A binder for this site on the putative pterin-4-alpha-carbinolamine dehydratase from Actinomycetes must cover a mixed surface of helix, loop and strand, where nonpolar side chains lie among hydroxyl groups and charges of both signs. The binder here is a nanobody, numbered sequentially along its chain. All structures and binding effects are computational estimates that remain to be tested by experiment.

Target sequence: MAELLTDEELTSALTHLPLWRRDGSTIVRSVELASFPQAIQVVNRVAEIAENDDHHPDIDIRWRTLTFVLSTHSAGGLTAKDTALATEIDAVIEAVHPGTTEA

Starting nanobody: EVQLVESGGGLVQPGGSLTLSCAASGFSVSGIQLAWYRQAPGKKRELVAGVDEEDDAAYMDSVKGRFTISRDNAKNSVYLQMNSLRAEDTAVYYCAAWIWDDNGIAKGYWGQGTLVTVSS

Modelled complex:
Amino acid sequence: MAELLTDEELTSALTHLPLWRRDGSTIVRSVELASFPQAIQVVNRVAEIAENDDHHPDIDIRWRTLTFVLSTHSAGGLTAKDTALATEIDAVIEAVHPGTTEA
Amino acid sequence: EVQLVESGGGLVQPGGSLTLSCAASGFSVSGIQLAWYRQAPGKKRELVAGVDEEDDAAYMDSVKGRFTISRDNAKNSVYLQMNSLRAEDTAVYYCAAWIWDDNGIAKGYWGQGTLVTVSS
Repeated sequence: MAELLTDEELTSALTHLPLWRRDGSTIVRSVELASFPQAIQVVNRVAEIAENDDHHPDIDIRWRTLTFVLSTHSAGGLTAKDTALATEIDAVIEAVHPGTTEA
Repeated sequence: EVQLVESGGGLVQPGGSLTLSCAASGFSVSGIQLAWYRQAPGKKRELVAGVDEEDDAAYMDSVKGRFTISRDNAKNSVYLQMNSLRAEDTAVYYCAAWIWDDNGIAKGYWGQGTLVTVSS
């Protein structure tokens, strides 16, 4: 069972995930892709990773803008699974649309 | 219009101290994520210290207890107080900020960097 991140652990993890922000017991990232098919490509690749990890994001798709919301429902908050998945989502977005994961 | 301008770098002996400053313009530093990064010659850029939207700070292990990040909303600035400097702290130090737009999309902004040289 994954343990909840302490506030210090979460702050440290989020400084390495600057495109994500905390929203209560979740972390959230929105990204605009170049097209709707590109957005769906990102969703499909993230879906494969999530299934392999047995840890899934909430995904909102509005045209070519994606919003990912991560939490560990069984733990009632944020765990290392959430920050690990956030890192993987950033990598997928960079692979599909380079230059969007770092300023 | 968004700018970050670092200052305060220079040559210092081991064990010395420096204060780096980062003046922001075009946005408010209040309530946003700010960080200091550094890049030594031939090395990848690394996160040194960050402060989140709620003023909680985090530091890389090698600088904990020696460096302090702080935010001054009145001067619209962020600082890195560096004490007990070591040769391995030699690097170009960069200030960074992440600003969210109305759609929740983050954009990162970087300063030009300020060189810190720690040499005996």

In the starting model, framework R45 forms a salt bridge with target E102, and framework L47 rests on target T15 and H16. CDR2 meets the same helix at target T11 and S12, while CDR3 covers target P18, L19, R21, S30 and V31. Each round is compared with the baseline, the best design up to that point.

Round 1 introduces N103I/G104T/A106D in CDR3, where N103 and G104 graze target S30 and A106 rests on target L19. Should these mutations be adopted, the target is predicted to be held far more weakly. No reliable pose emerges. A carboxylate beside leucine is a plausible cost, though the mutations are not tested separately.

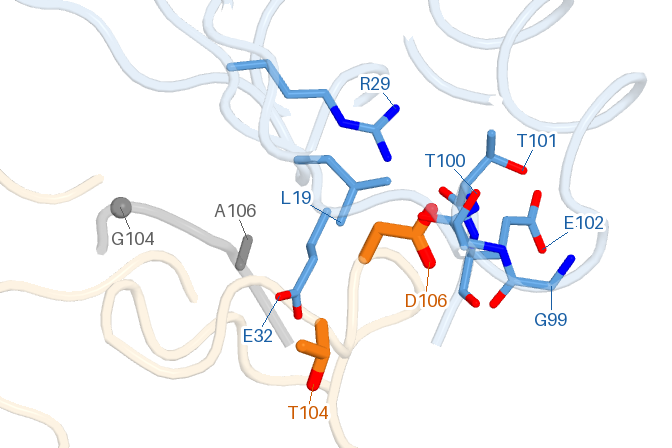
A106D and G104T overlaid on the baseline pose near target L19, E32 and T100, with old side chains gray, new ones orange and target residues blue. Here and below, any dashes link polar atoms that lie close in one sampled model; the description keeps to bonds found in a majority of the models.

Round 2 tests D56R in CDR2, where the aspartate lies against target T11. The prediction marks this as probably a better binder, and it becomes the baseline. R56 keeps that contact and reaches target R22, while binder D52 loses its hydrogen bond to target T11. Added packing may help, but with two positive charges now close together, the contacts do not fully explain the gain.

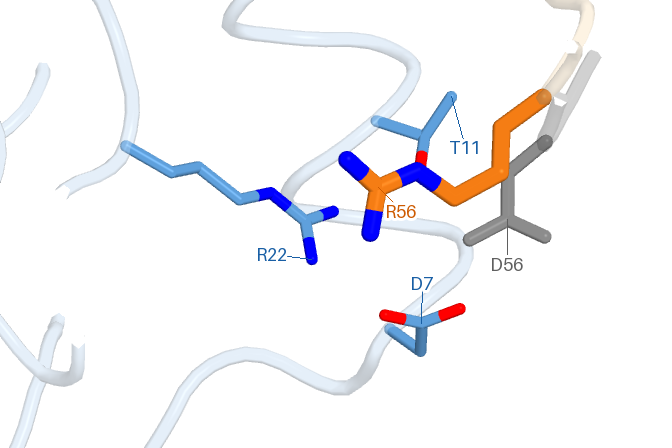
D56R with target D7, T11 and R22.

Round 3 combines A57Y/A106I, at alanines that respectively brush target T11 and pack against target L19. Once the pair is introduced, the nanobody becomes a far weaker binder in the model. It cannot be placed with confidence, perhaps because one or both sites lack room for a larger side chain.

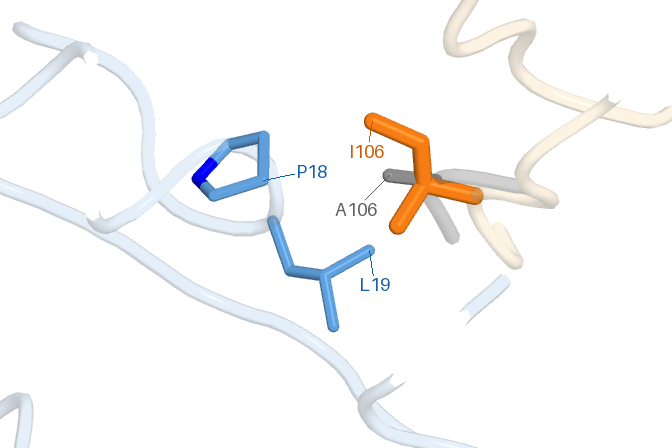
A106I overlaid on the baseline pose beside target P18 and L19.

Round 4 applies G50E/R56F/K107S. G50 skims target T15, R56 contacts target T11 and R22, and K107 skims target A103. With this set, the target is expected to be held much more loosely. The pose is uncertain; glutamate may crowd the helix where glycine fits, but any of the three could contribute.

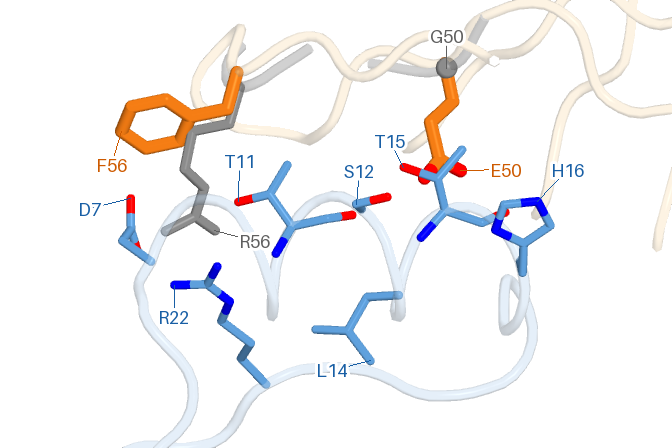
R56F and G50E overlaid on the baseline pose near target T11, T15 and R22.

Round 5 introduces Q33K/E53D. Q33 in CDR1 lightly touches target L14, P18 and W20, and E53 in CDR2 grazes target R21. The variant is computed to be probably a better binder, and both mutations carry forward. K33 hydrogen-bonds to the backbone of target L14, L17 and W20 and rests on target P18, whereas D53 has no lasting contact. Lysine's ammonium group suits backbone carbonyls, a likely source of the gain, although neither mutation is isolated.

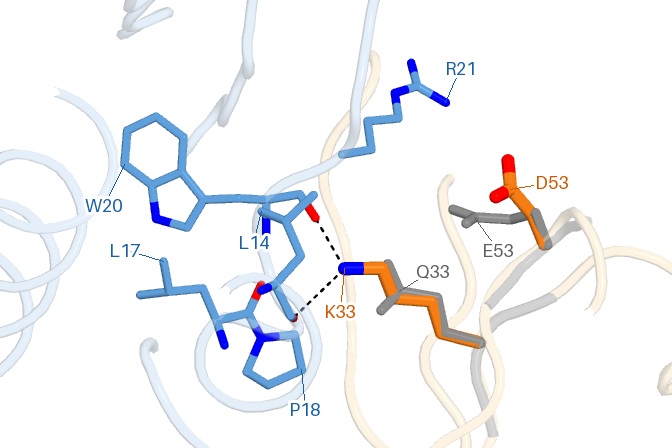
Q33K and E53D with target L14, L17, P18, W20 and R21.

Round 6 tests R56D/A57N/G108M. R56 lies against target T11 and R22, while A57 and G108 only brush target T11 and A103, respectively. Once these are introduced, predicted binding becomes far weaker. No dependable pose is found, so lost arginine packing and added bulk at position 108 remain conjectures.

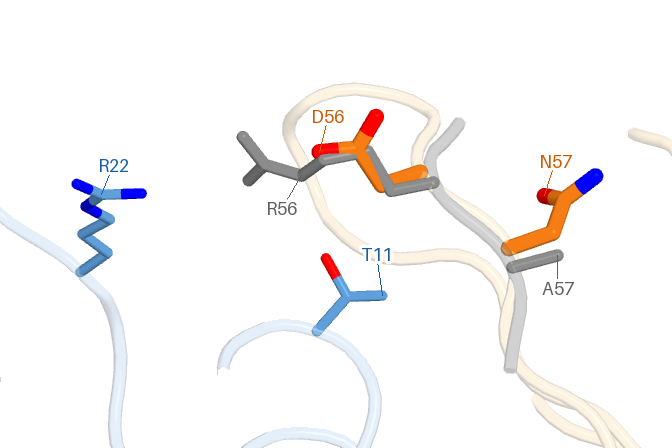
R56D and A57N with target T11 and R22.

Round 7 takes A57N alone, at the fringe of target T11. Should it be adopted, the target is predicted to be held about equally tightly, and the baseline stays. N57 remains marginal, and binder A58 gains contact with target T15. This suggests that the loss in round 6 involves the other mutations.

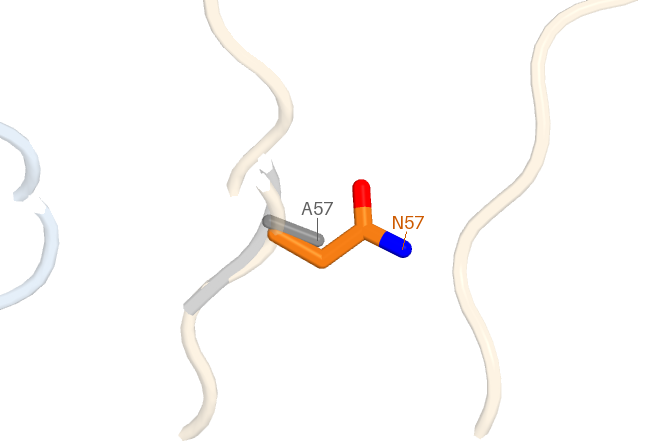
A57N, with no target residue near enough to be drawn.

Round 8 applies R56E/A58Q/Y109W. R56 contacts target T11 and R22, A58 sits on target T11 and S12, and Y109 in CDR3 grazes target A103. The calculation marks this as probably a much worse binder. Q58 extends to target T15, W109 packs against target A103 and binder W98 gains target L19, but E56 scarcely reaches target T11 and forms no salt bridge with target R22. The extra contacts apparently fail to offset the costs.

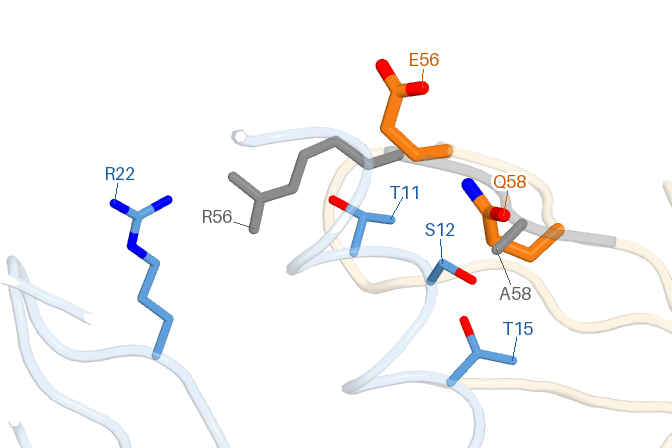
A58Q and R56E with target T11, S12, T15 and R22.

Round 9 introduces W98V/W100E in CDR3, where W98 covers target P18 and W100 covers target L19 and R21. With both in place, the nanobody becomes a weaker binder in the model. V98 still meets target P18, E100 forms a salt bridge with target R21, and binder A58 gains target T15. The ion pair probably does not repay the loss of broad aromatic surface.

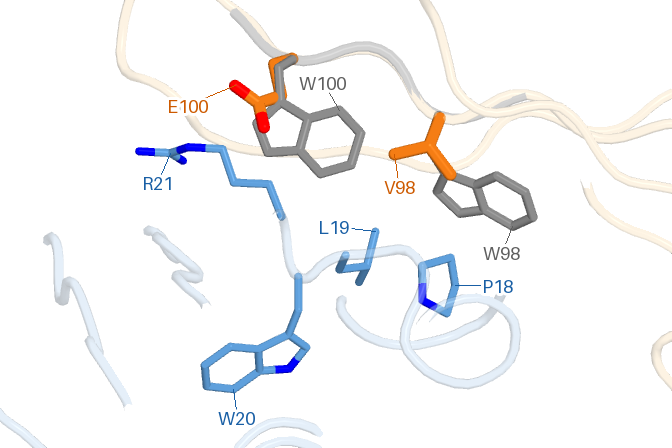
W98V and W100E with target P18, L19, W20 and R21.

Round 10 tests R56G/A58V/N103S. R56 rests on target T11 and R22, A58 on target T11 and S12, and N103 skims target S30. Should this set be adopted, a weaker hold on the target is expected. V58 adds target T15 and S103 stays peripheral, but G56 makes no steady contact and binder K33 loses its packing against target P18. Removing the arginine may account for part of the decline.

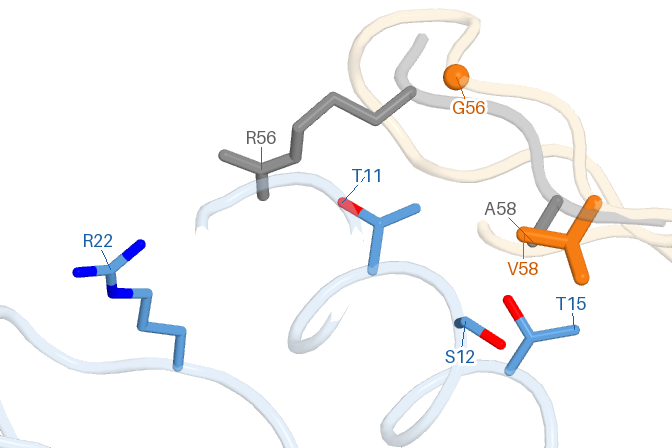
A58V and R56G with target T11, S12, T15 and R22.

Round 11 combines R56T/W100R/Y109M. R56 meets target T11 and R22, W100 spans target L19 and R21, and Y109 brushes target A103. The prediction is probably a far worse binder. T56 retains only target T11, M109 disengages, and R100 lies against target R21, leaving target L19 to gain contact with binder W98. Repulsion between the arginines plausibly compounds the lost packing.

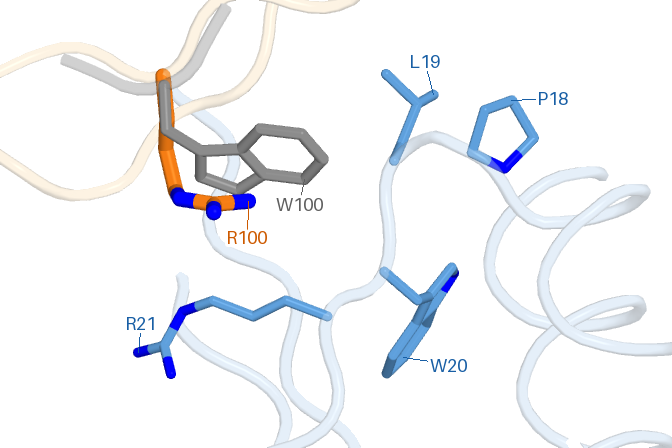
W100R with target P18, L19, W20 and R21.

Round 12 makes the single mutation I105T in CDR3, where isoleucine lies along target strand residues S30, V31 and E32. Once it is introduced, modelled binding becomes weaker. T105 only grazes these residues, suggesting that the strand needs the larger nonpolar side chain.

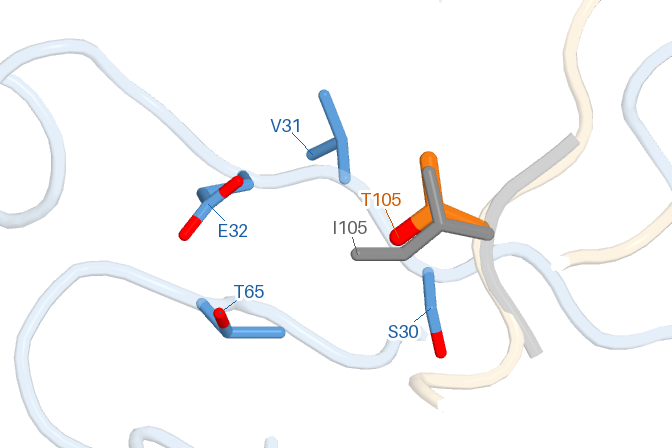
I105T with target S30, V31, E32 and T65.

Round 13 applies A58N/I105N, replacing the alanine on target T11 and S12 and the same strand-facing isoleucine. Should both be adopted, the target is predicted to be held far more weakly. N58 keeps only target S12, while N105 touches target S30 and hydrogen-bonds to the backbone of target V31. That bond may not compensate for reduced packing and the cost of stripping water from the amides.

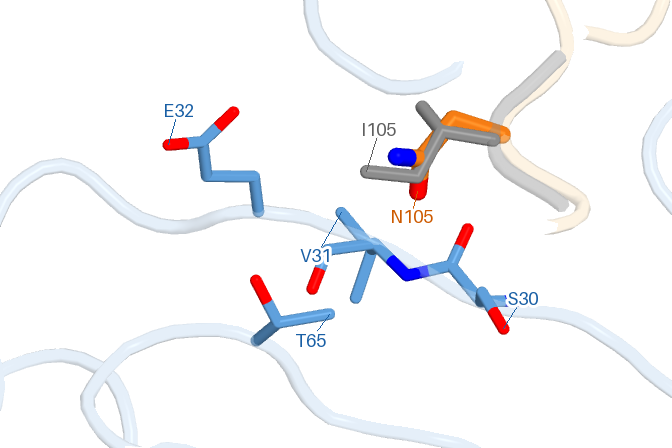
I105N with target S30, V31, E32 and T65.

Round 14 introduces W100F/N103R/A106G. W100 covers target L19 and R21, N103 skims target S30, and A106 rests on target L19. The calculation indicates probably a better binder, which becomes the baseline. F100 preserves the tryptophan's contacts, and R103 forms a salt bridge with target E32. G106 only brushes target L19, S30 and T100, while binder W98 now packs against target L19. Adding an ion pair while keeping aromatic cover is a reasonable explanation, though no single mutation can be credited.

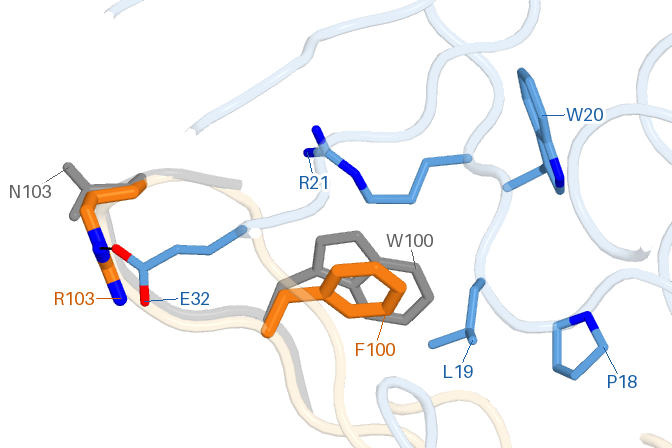
W100F and N103R with target L19, R21 and E32.

Round 15 tests A58Q/F100R/R103G. A58 sits on target T11 and S12, F100 covers target L19 and R21, and R103 pairs with target E32. Once these are introduced, the nanobody is expected to become a much weaker binder. No trustworthy pose results. Likely costs include losing the salt bridge and placing a positive charge near target R21.

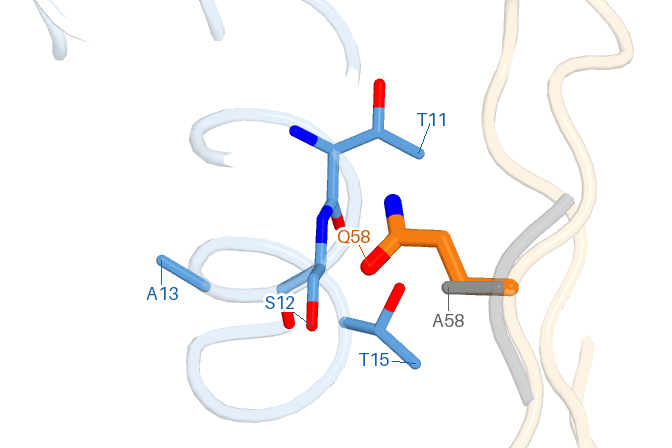
A58Q overlaid on the baseline pose near target T11, S12, A13 and T15.

Round 16 applies K33L/A57L/G106W. In this baseline, K33 hydrogen-bonds to the backbone of target P18 and W20, A57 grazes target T11, and G106 skims target L19, S30 and T100. With these mutations, the predicted hold on the target is far weaker. The pose is unresolved, but leucine's side chain cannot donate hydrogen bonds, and tryptophan may not fit beside target L19.

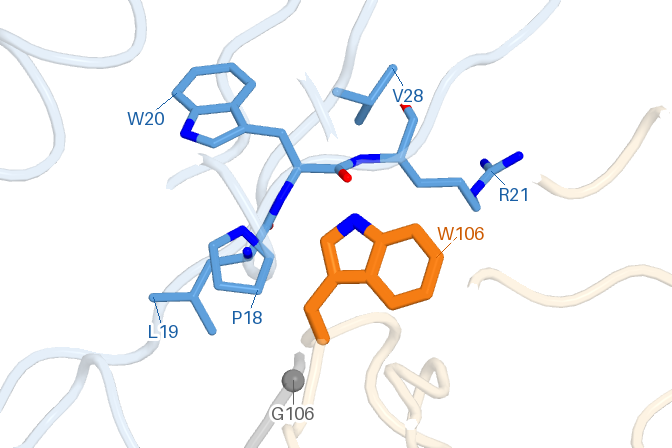
G106W overlaid on the baseline pose near target L19, R21 and V28.

The best design overall is that of round 14, carrying Q33K/E53D/D56R/W100F/N103R/A106G. It has a confidently modelled interface and is predicted to bind far better than the start.

Final nanobody: EVQLVESGGGLVQPGGSLTLSCAASGFSVSGIKLAWYRQAPGKKRELVAGVDDEDRAAYMDSVKGRFTISRDNAKNSVYLQMNSLRAEDTAVYYCAAWIFDDRGIGKGYWGQGTLVTVSS

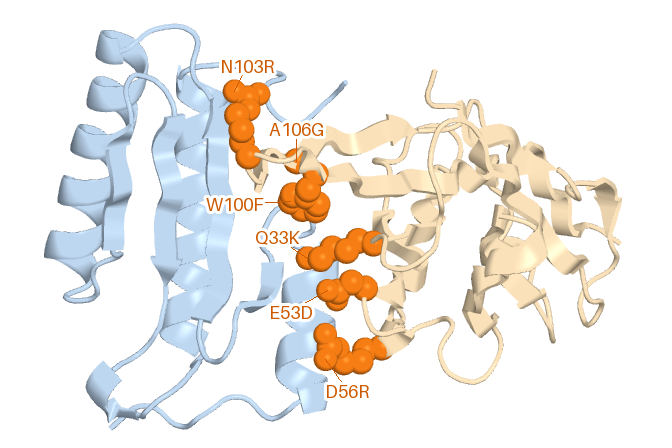
The whole final complex, with the target pale blue, the binder pale orange and side chains that differ from the start as orange spheres.

For this target, the predictions favor nonpolar cover from CDR3: aromatic rings at binder positions 98 and 100 over target P18, L19 and R21, and isoleucine at 105 along target S30 to E32. Around this core, they favor lysine at 33 for the target's loop backbone, arginine at 103 for target E32, and arginine at 56 against target R22 despite the shared charge. Binder L47 and A58 rest on the helix, while binder G108 and Y109 engage the target's tail through backbone hydrogen bonds and packing, respectively. Of these preferences, only those at 56 and 105 are supported by single mutations.

The predictions disfavor polar replacements at binder position 105 and, on the evidence of combined mutations, either charge at 100 and anything larger than alanine at 58 or 106. A new hydrogen bond or salt bridge appears most useful when it leaves the main nonpolar packing intact.